Computed Effects of Binder Mutations at a PIN Domain Nuclease Interface

The target is a PIN domain nuclease from Burkholderiales.

Target sequence: MSERPLTDGAHRPPIAILDTNALLDWRVFKDPAATPVAEALAAGTLRWLASAAMETEWHHVWPRSAFARWQPDPALTTTVFDHAERVAEPPRGPLRCKDPDDQVFIDLALHVGATWLFTKDAALLKLAGRARRLTGLRVLSLQDWVARHGASLRPLDAPPTPLSPDRPPCTTPLPA

Starting binder sequence: MEEIEREIRRLFSEIRKQARRMSREEMSDEQRHELKDMYYELLGIEHAMRRGQRSEREIRRQIRRFQKRLREFAASQ

The predicted pose of the binder on its target:
């Protein structure tokens, strides 16, 4: 709070949610598709929000022998969440992910009004259309983003609207 | 290489089918963790293929080992 100058409070950096395969791209595989996220976090032009469950999953995943060939650097992998804002576990949201281990990612993304959920998981990618309609959230891979937009994760002019806890979800199916 | 890409996509689909069965059935935490470990192994194979980090022969060998592992997992339910 006291560390932020009051010169311009009109712009807030957009929020990304990173699933575990996006972190593997960044810190294990060192895939160039992760560069826009890494640079935006370092520059303070992107916020990455994450829950404890996501951090716990990361620490069970990166040391697996499946990744030994890439010689992950423990100094980087054990500290990657120092780049995140740690937040409470999200409430269950309106979109059901067929992989229950990935439910937390879509729930947090919708709850906080994230601009991006970066994932390669087909179960999350299948939610992209509905997520876009609910909040404007983009669900896509880092590779897909780079292919379409190059190296920029600059803030959008119209950030997504977070889900409101006071707004009831639609309980009646809409007609086709 | 298109053949290999198609097979990797099919194997991800098979992993998802097993995950759906786990959420409906009495699978142990050990089985759940094994399936997740297989998922991450396949991610590594896919990454190595896409980045040209291993020869096609090595990728095919890894895929054959993975197919066997997944079949054995599915048979153990």
């Amino acid at each position: 709070m006291s560390e932020r100058p009051l010169t311009d409070g009109a712009h807030r950096p957009p929020i990304a949610i990173l699933d575990t395969n996006a972190l593997l791209d960044w810190r294990v595989f060192k895939d160039p598709a992760a560069t826009p996220v890494a640079e935006a976090l370092a520059a303070g032009t992107l916020r990455w929000l994450a829950s404890a469950a996501m951090e716990t999953e990361w620490h069970h995943v990166w040391p697996r022998s499946a990744f030994a060939r890439w010689q992950p650097d423990p100094a980087l992998t054990t500290t990657v969440f120092d780049h995140a804002e740690r937040v409470a576990e999200p409430p269950r949201g309106p979109l059901r992910c067929k992989d229950p281990d990935d439910q937390v990612f879509i729930d947090l993304a919708l709850h906080v009004g994230a601009t991006w959920l970066f994932t390669k998981d087909a179960a999350l990618l299948k939610l992209a259309g509905r997520a876009r309609r609910l909040t404007g959230l983009r669900v896509l891979s880092l590779q897909d983003w780079v292919a379409r937009h190059g190296a920029s994760l600059r803030p959008l002019d119209a950030p997504p609207t977070p889900l409101s806890p006071d707004r009831p979800p639609c309980t009646t199916p809409l007609p086709a | 290489m298109e053949e290999i890409e198609r097979e990797i996509r099919r194997l991800f689909s098979e992993i998802r089918k097993q995950a759906r069965r786990m959420s409906r059935e009495e699978m142990s935490d050990e089985q759940r963790h094994e399936l997740k470990d297989m998922y991450y192994e396949l991610l590594g194979i896919e990454h190595a293929m896409r980045r040209g980090q291993r020869s096609e022969r090595e990728i095919r060998r890894q895929i054959r080992r993975f197919q066997k592992r997944l079949r054995e997992f599915a048979a153990s339910q």

All structures and binding changes reported here are the output of a computational model; none has been measured in an experiment.

1. The first variant carries H47K on the binder's second helix. In the starting design, which serves as the current lead, His47 packs against the target's Phe29, Asp31 and Trp70. It seems that H47K, when placed in the current lead, is unfavorable to predicted binding, by a plain margin. The starting design stays in place. The model gives no dependable position for Lys47, so its contacts cannot be listed. A likely reason is the loss of an aromatic ring beside Phe29 and Trp70; lysine's positive charge near Asp31 does not appear to make up for it.

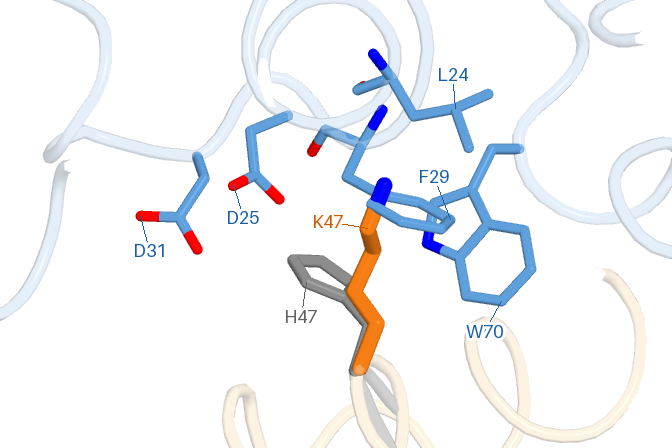
H47K laid onto the earlier design's pose, with the old histidine in gray, the new lysine in orange and the target's Leu24, Asp25, Phe29, Asp31 and Trp70 in blue. The close-ups each come from a single predicted structure, whose polar contacts are dashed; the description keeps to bonds found in a majority of the models.

2. The second variant combines K36Y, on the second helix, with R54G, in the loop that follows it. Lys36 forms salt bridges with the target's Asp99 and Asp101, while Arg54 packs against the target's Arg69 despite their like charges. The K36Y and R54G variant is set against the current lead, and its predicted binding to the target is found to be inferior. Neither mutation is kept. The new residues have no reliable modelled placement. Tyrosine cannot replace lysine's positive charge beside two aspartates, which may contribute, but the two mutations are not separated here.

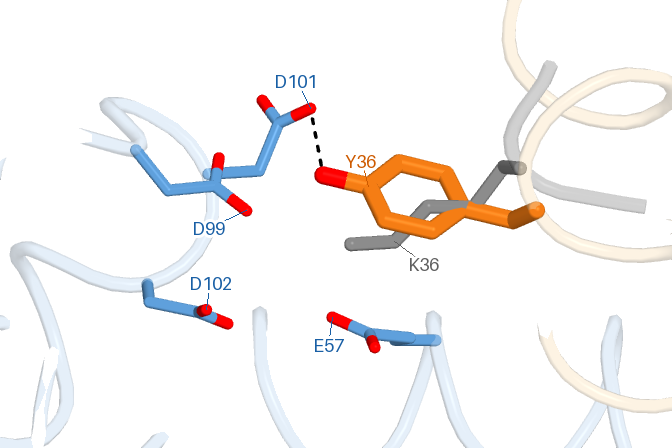
K36Y, with the target's Glu57, Asp99, Asp101 and Asp102.

3. The third variant carries D37N, also on the second helix. Asp37 packs against the target's Arg64 and forms a salt bridge with it. Introducing D37N into the binder decreases its predicted affinity for the target, and the current lead is unchanged. No trustworthy contacts are available for Asn37. Because asparagine is close to aspartate in size but carries no charge, the lost salt bridge to Arg64 is the probable cause.

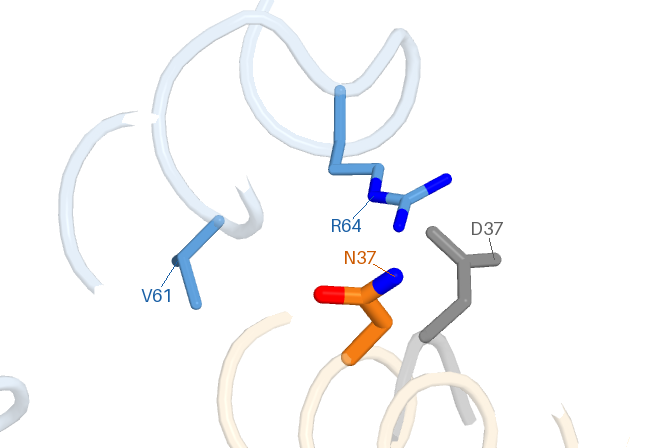
D37N, with the target's Val61 and Arg64.

4. The fourth variant carries G44A, in the middle of the second helix. Gly44 has no side chain and makes only marginal contact with the target's Phe29 and Trp70. Predicted affinity of the binder for the target following G44A, with the current lead as reference, increases. The mutation is carried forward, and the starting design plus G44A becomes the current lead. Ala44 now packs against the target's Ala66, Phe67 and Trp70. The added methyl group probably helps by giving this largely nonpolar surface something to pack against.

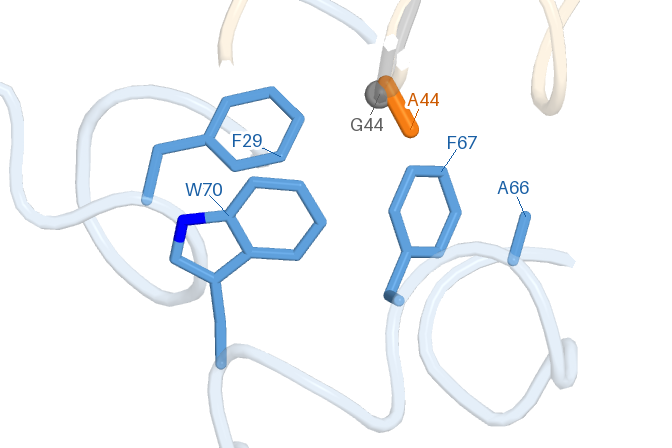
G44A, with the target's Phe29, Ala66, Phe67 and Trp70.

5. The fifth variant places H47K in the lead that now contains Ala44. His47 still packs against the target's Phe29, Asp31 and Trp70. Predicted affinity annotation (H47K): a large decline from the current lead. Histidine is retained. Lys47 again lacks a dependable placement. The result is consistent with a need for an aromatic side chain between Phe29 and Trp70, although the contacts do not show why the decline is larger than in the starting design.

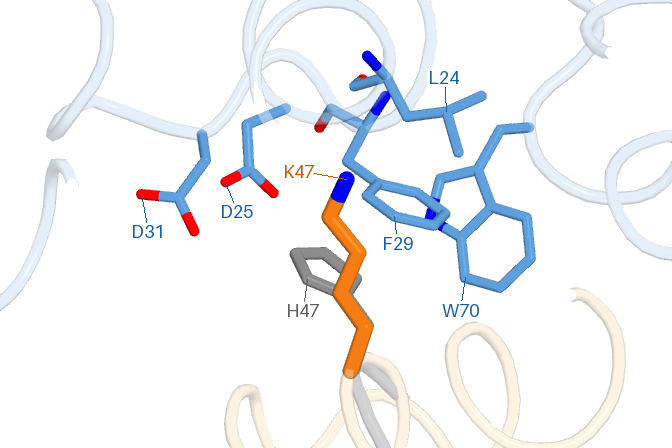
H47K laid onto the earlier design's pose, with the target's Leu24, Asp25, Phe29, Asp31 and Trp70.

6. The sixth variant pairs Y39L, on the second helix, with Q53H, in the following loop. Tyr39 hydrogen-bonds to the target's Asn21, and Gln53 hydrogen-bonds to the target's Trp70. It seems that Y39L and Q53H, when placed together in the current lead, are strongly unfavorable to predicted binding. Both are dropped. The model does not settle the contacts of either new residue. Leucine has no polar group with which to keep the bond to Asn21, a plausible part of the loss, but the share due to each mutation remains unknown.

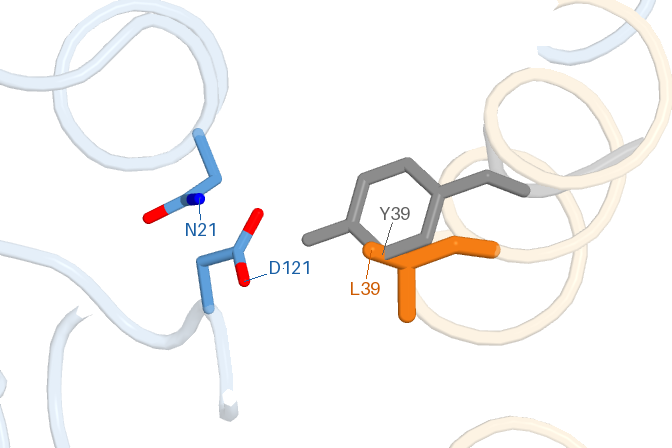
Y39L, with the target's Asn21 and Asp121.

7. The seventh variant combines R32E and D37Y, both on the second helix. In the current lead, Arg32 has only a slight contact with the target's Asp101, whereas Asp37 holds its salt bridge with the target's Arg64. The R32E and D37Y variant is set against the current lead, and its predicted binding to the target is found to be far inferior. Neither mutation is adopted. No firm contacts can be assigned to Glu32 or Tyr37. The pair removes the negative charge facing Arg64 and adds one near Asp101, so unfavorable electrostatics is a reasonable inference for the combination, not for either mutation alone.

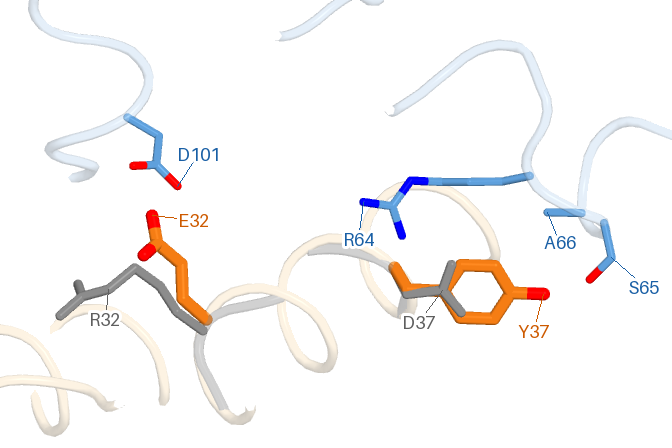
D37Y and R32E laid onto the earlier design's pose, with the target's Arg64, Ser65, Ala66 and Asp101.

8. The eighth variant carries L43V, next to Ala44 on the second helix. Leu43 packs against the target's Asn21, a polar residue. Introducing L43V into the binder increases its predicted affinity for the target by a large margin. The mutation is carried forward, and the current lead now contains both G44A and L43V. Val43 packs against the target's Phe29 instead of Asn21. Exchanging a polar neighbor for an aromatic one probably suits a nonpolar side chain, and the shorter valine evidently fits here.

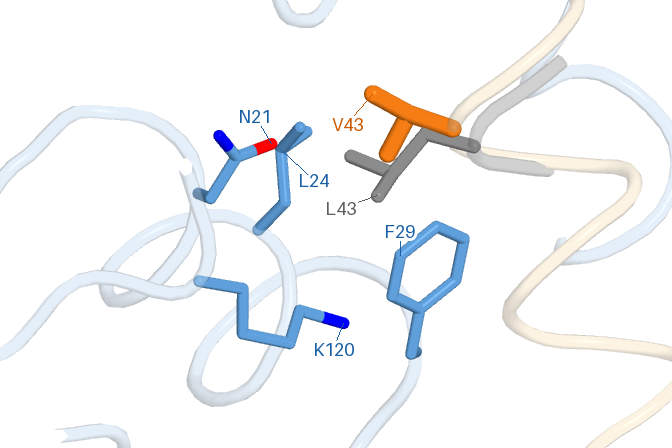
L43V, with the target's Asn21, Leu24, Phe29 and Lys120.

9. The ninth variant carries Y40L, on the second helix. Tyr40 makes broad contact with the target, packing against Thr20, Leu24, Val61, Arg64 and Phe67 and hydrogen-bonding to Glu57. Predicted affinity of the binder for the target following Y40L, with the current lead as reference, decreases. Tyrosine is kept. Leu40 still packs against Val61, Arg64 and Phe67, but its contacts with Thr20 and Leu24 and the hydrogen bond to Glu57 are gone. The binder's His33 gains packing against Arg64, which does not offset the change. Leucine is nonpolar but smaller and lacks a hydroxyl group, a likely explanation for the decline.

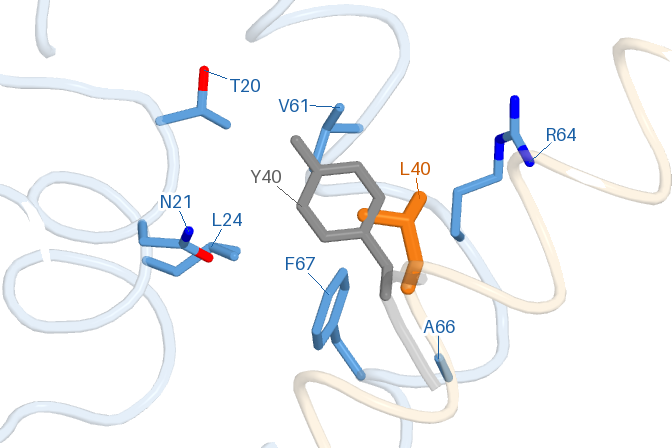
Y40L, with the target's Thr20, Asn21, Leu24, Val61, Arg64, Ala66 and Phe67.

10. The tenth variant carries E41K, on the second helix. Glu41 makes only slight contact with the target's Ala66. Predicted affinity annotation (E41K): a large decline from the current lead. Glutamate therefore stays. The placement of Lys41 is too uncertain to interpret. The mutation reverses the side chain's charge, but the recorded contacts do not explain why so peripheral a position has so large an effect.

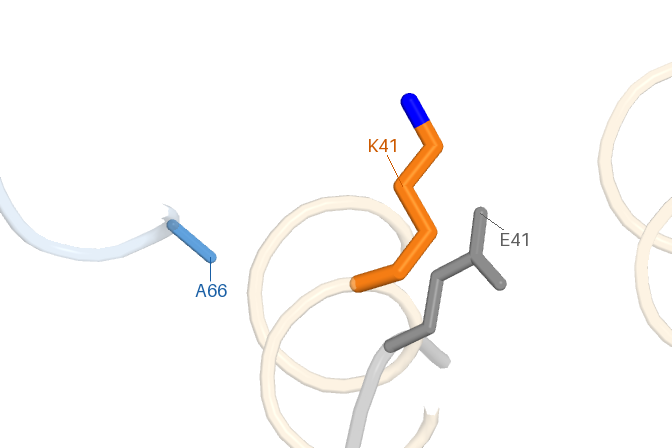
E41K, with the target's Ala66.

11. The eleventh variant combines R32K and H33E, neighbors near the start of the second helix. Arg32 has no steady contact with the target in the current lead, and His33 only grazes the target's Arg64. It seems that R32K and H33E, when placed together in the current lead, are favorable to predicted binding. Both are carried forward, so the current lead now contains G44A, L43V, R32K and H33E. Lys32 still has no steady target contact, while Glu33 forms a salt bridge with Arg64. That new pairing of opposite charges is the likeliest source of the gain, although the two mutations are not tested apart.

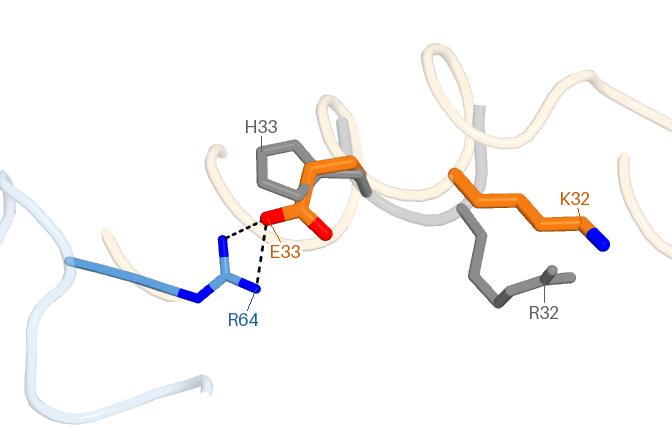
H33E and R32K, with the target's Arg64.

12. The twelfth variant combines E5A, on the first helix, with H47K, on the second. Glu5 has no steady contact with the target; His47 packs against the target's Phe29, Asp31 and Trp70. The E5A and H47K variant is set against the current lead, and its predicted binding to the target is found to be far inferior. Neither mutation is retained. Ala5 and Lys47 both lack a reliable modelled position. The loss of histidine's aromatic packing is the more visible change at the interface, but this pair alone cannot apportion the decline.

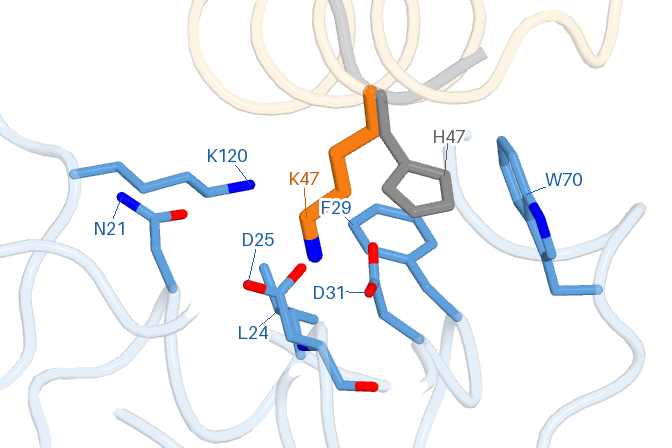
H47K laid onto the earlier design's pose, with the target's Asn21, Leu24, Asp25, Phe29, Asp31, Trp70 and Lys120.

13. The thirteenth variant carries H47K alone, in the same lead. The residue replaced is again the histidine packed against the target's Phe29, Asp31 and Trp70. Introducing H47K into the binder decreases its predicted affinity for the target by a large margin, and the current lead stands. No dependable contacts emerge for Lys47. With no accompanying mutation, the decline belongs to this position, and the likely reason remains that lysine's flexible, charged chain is a poor substitute for an aromatic ring beside Phe29 and Trp70.

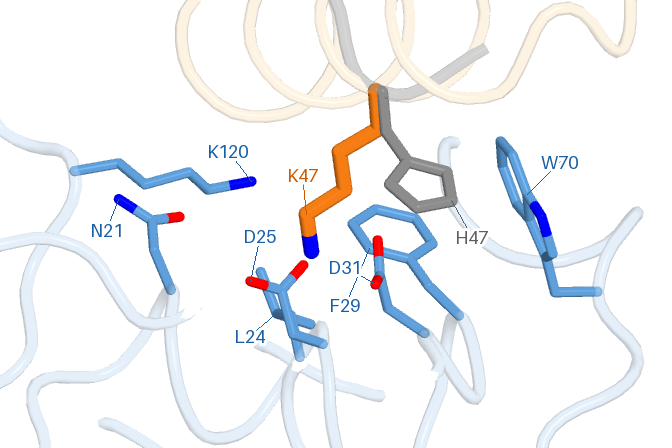
H47K laid onto the earlier design's pose, with the target's Asn21, Leu24, Asp25, Phe29, Asp31, Trp70 and Lys120.

14. The fourteenth variant combines S23I, on the first helix, with H47K. Ser23 has no steady contact with the target, and His47 keeps the packing already described. Predicted affinity of the binder for the target following S23I and H47K, with the current lead as reference, decreases greatly. Both mutations are set aside. The positions of Ile23 and Lys47 are unresolved. H47K is unfavorable by itself in this lead, so it probably accounts for at least part of the decline; the effect of S23I cannot be read from the pair.

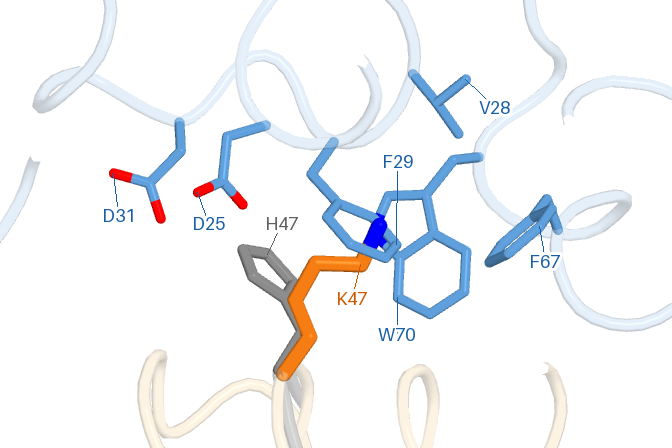
H47K laid onto the earlier design's pose, with the target's Asp25, Val28, Phe29, Asp31, Phe67 and Trp70.

15. The fifteenth variant carries Y39P, within the second helix. Tyr39 hydrogen-bonds to the target's Asn21. Predicted affinity annotation (Y39P): a large decline from the current lead. Tyrosine is kept. Pro39 has no trustworthy placement. Proline generally disrupts a helix when placed inside it, and its side chain cannot form the hydrogen bond that tyrosine makes, so either effect may contribute.

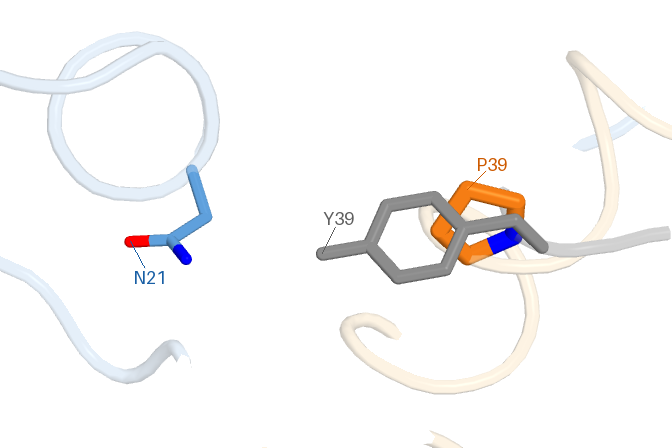
Y39P, with the target's Asn21.

16. The sixteenth variant combines K36E and H47K, both on the second helix. Lys36 now makes only slight contact with the target's Arg64 and Asp101, and His47 packs against the target's Phe29, Asp31 and Trp70. It seems that K36E and H47K, when placed together in the current lead, are strongly unfavorable to predicted binding. Neither is adopted. The model leaves Glu36 and Lys47 without firm contacts. H47K probably contributes, as it does alone; a negative charge near Asp101 may add to the loss, but K36E is not isolated.

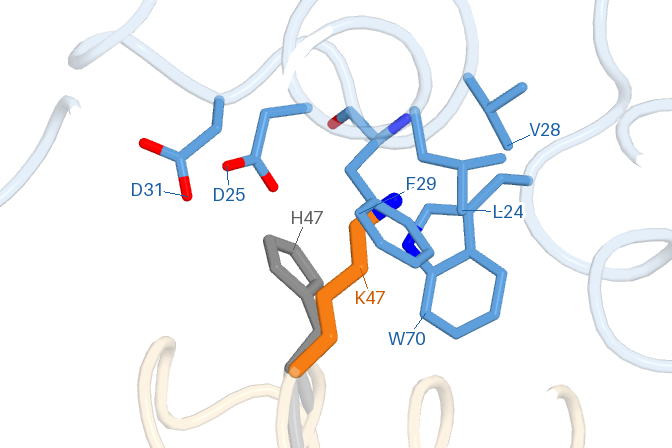
H47K laid onto the earlier design's pose, with the target's Leu24, Asp25, Val28, Phe29, Asp31 and Trp70.

The overall best design is the lead established by the eleventh variant, containing R32K, H33E, L43V and G44A. Its predicted binding is far better than that of the starting design.

Final binder sequence: MEEIEREIRRLFSEIRKQARRMSREEMSDEQKEELKDMYYELVAIEHAMRRGQRSEREIRRQIRRFQKRLREFAASQ

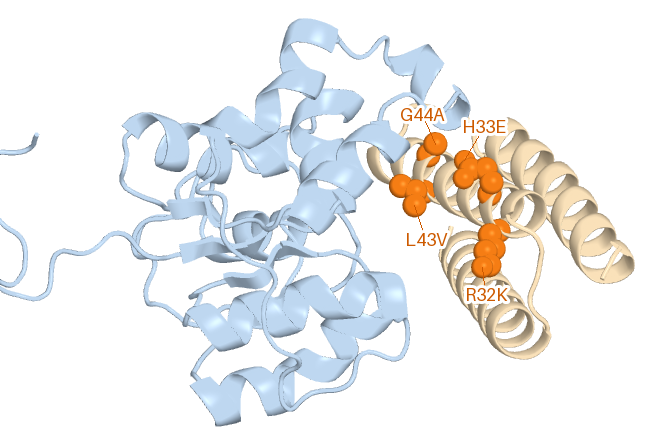
The whole final complex, with the target in pale blue, the binder in pale orange and the side chains that differ from the start as orange spheres.

The predictions favor a binder whose second helix carries most of the interface. At position 47, they favor histidine packed against the target's Phe29, Asp31 and Trp70, and lysine should be avoided: it is unfavorable in every lead tested. At position 40, a large aromatic side chain with a hydroxyl group is preferred to leucine. At position 39, tyrosine hydrogen-bonded to the target's Asn21 is favored; proline is strongly unfavorable, and leucine is doubtful because it is tested only alongside Q53H.

Small nonpolar residues suit the center of the helix, with valine at position 43 against Phe29 and alanine at position 44 against Ala66, Phe67 and Trp70. The target's Arg64 calls for negative charge. Asp37 should keep its charge, since even the similarly sized asparagine is unfavorable, and Glu33 probably adds a second useful salt bridge, though its gain is shared with R32K. Near the target's Asp99 and Asp101, a positive residue at position 36 is the safer choice, but both replacements there are tested only in combination. Glu41 should also be kept, even though its contacts do not reveal why.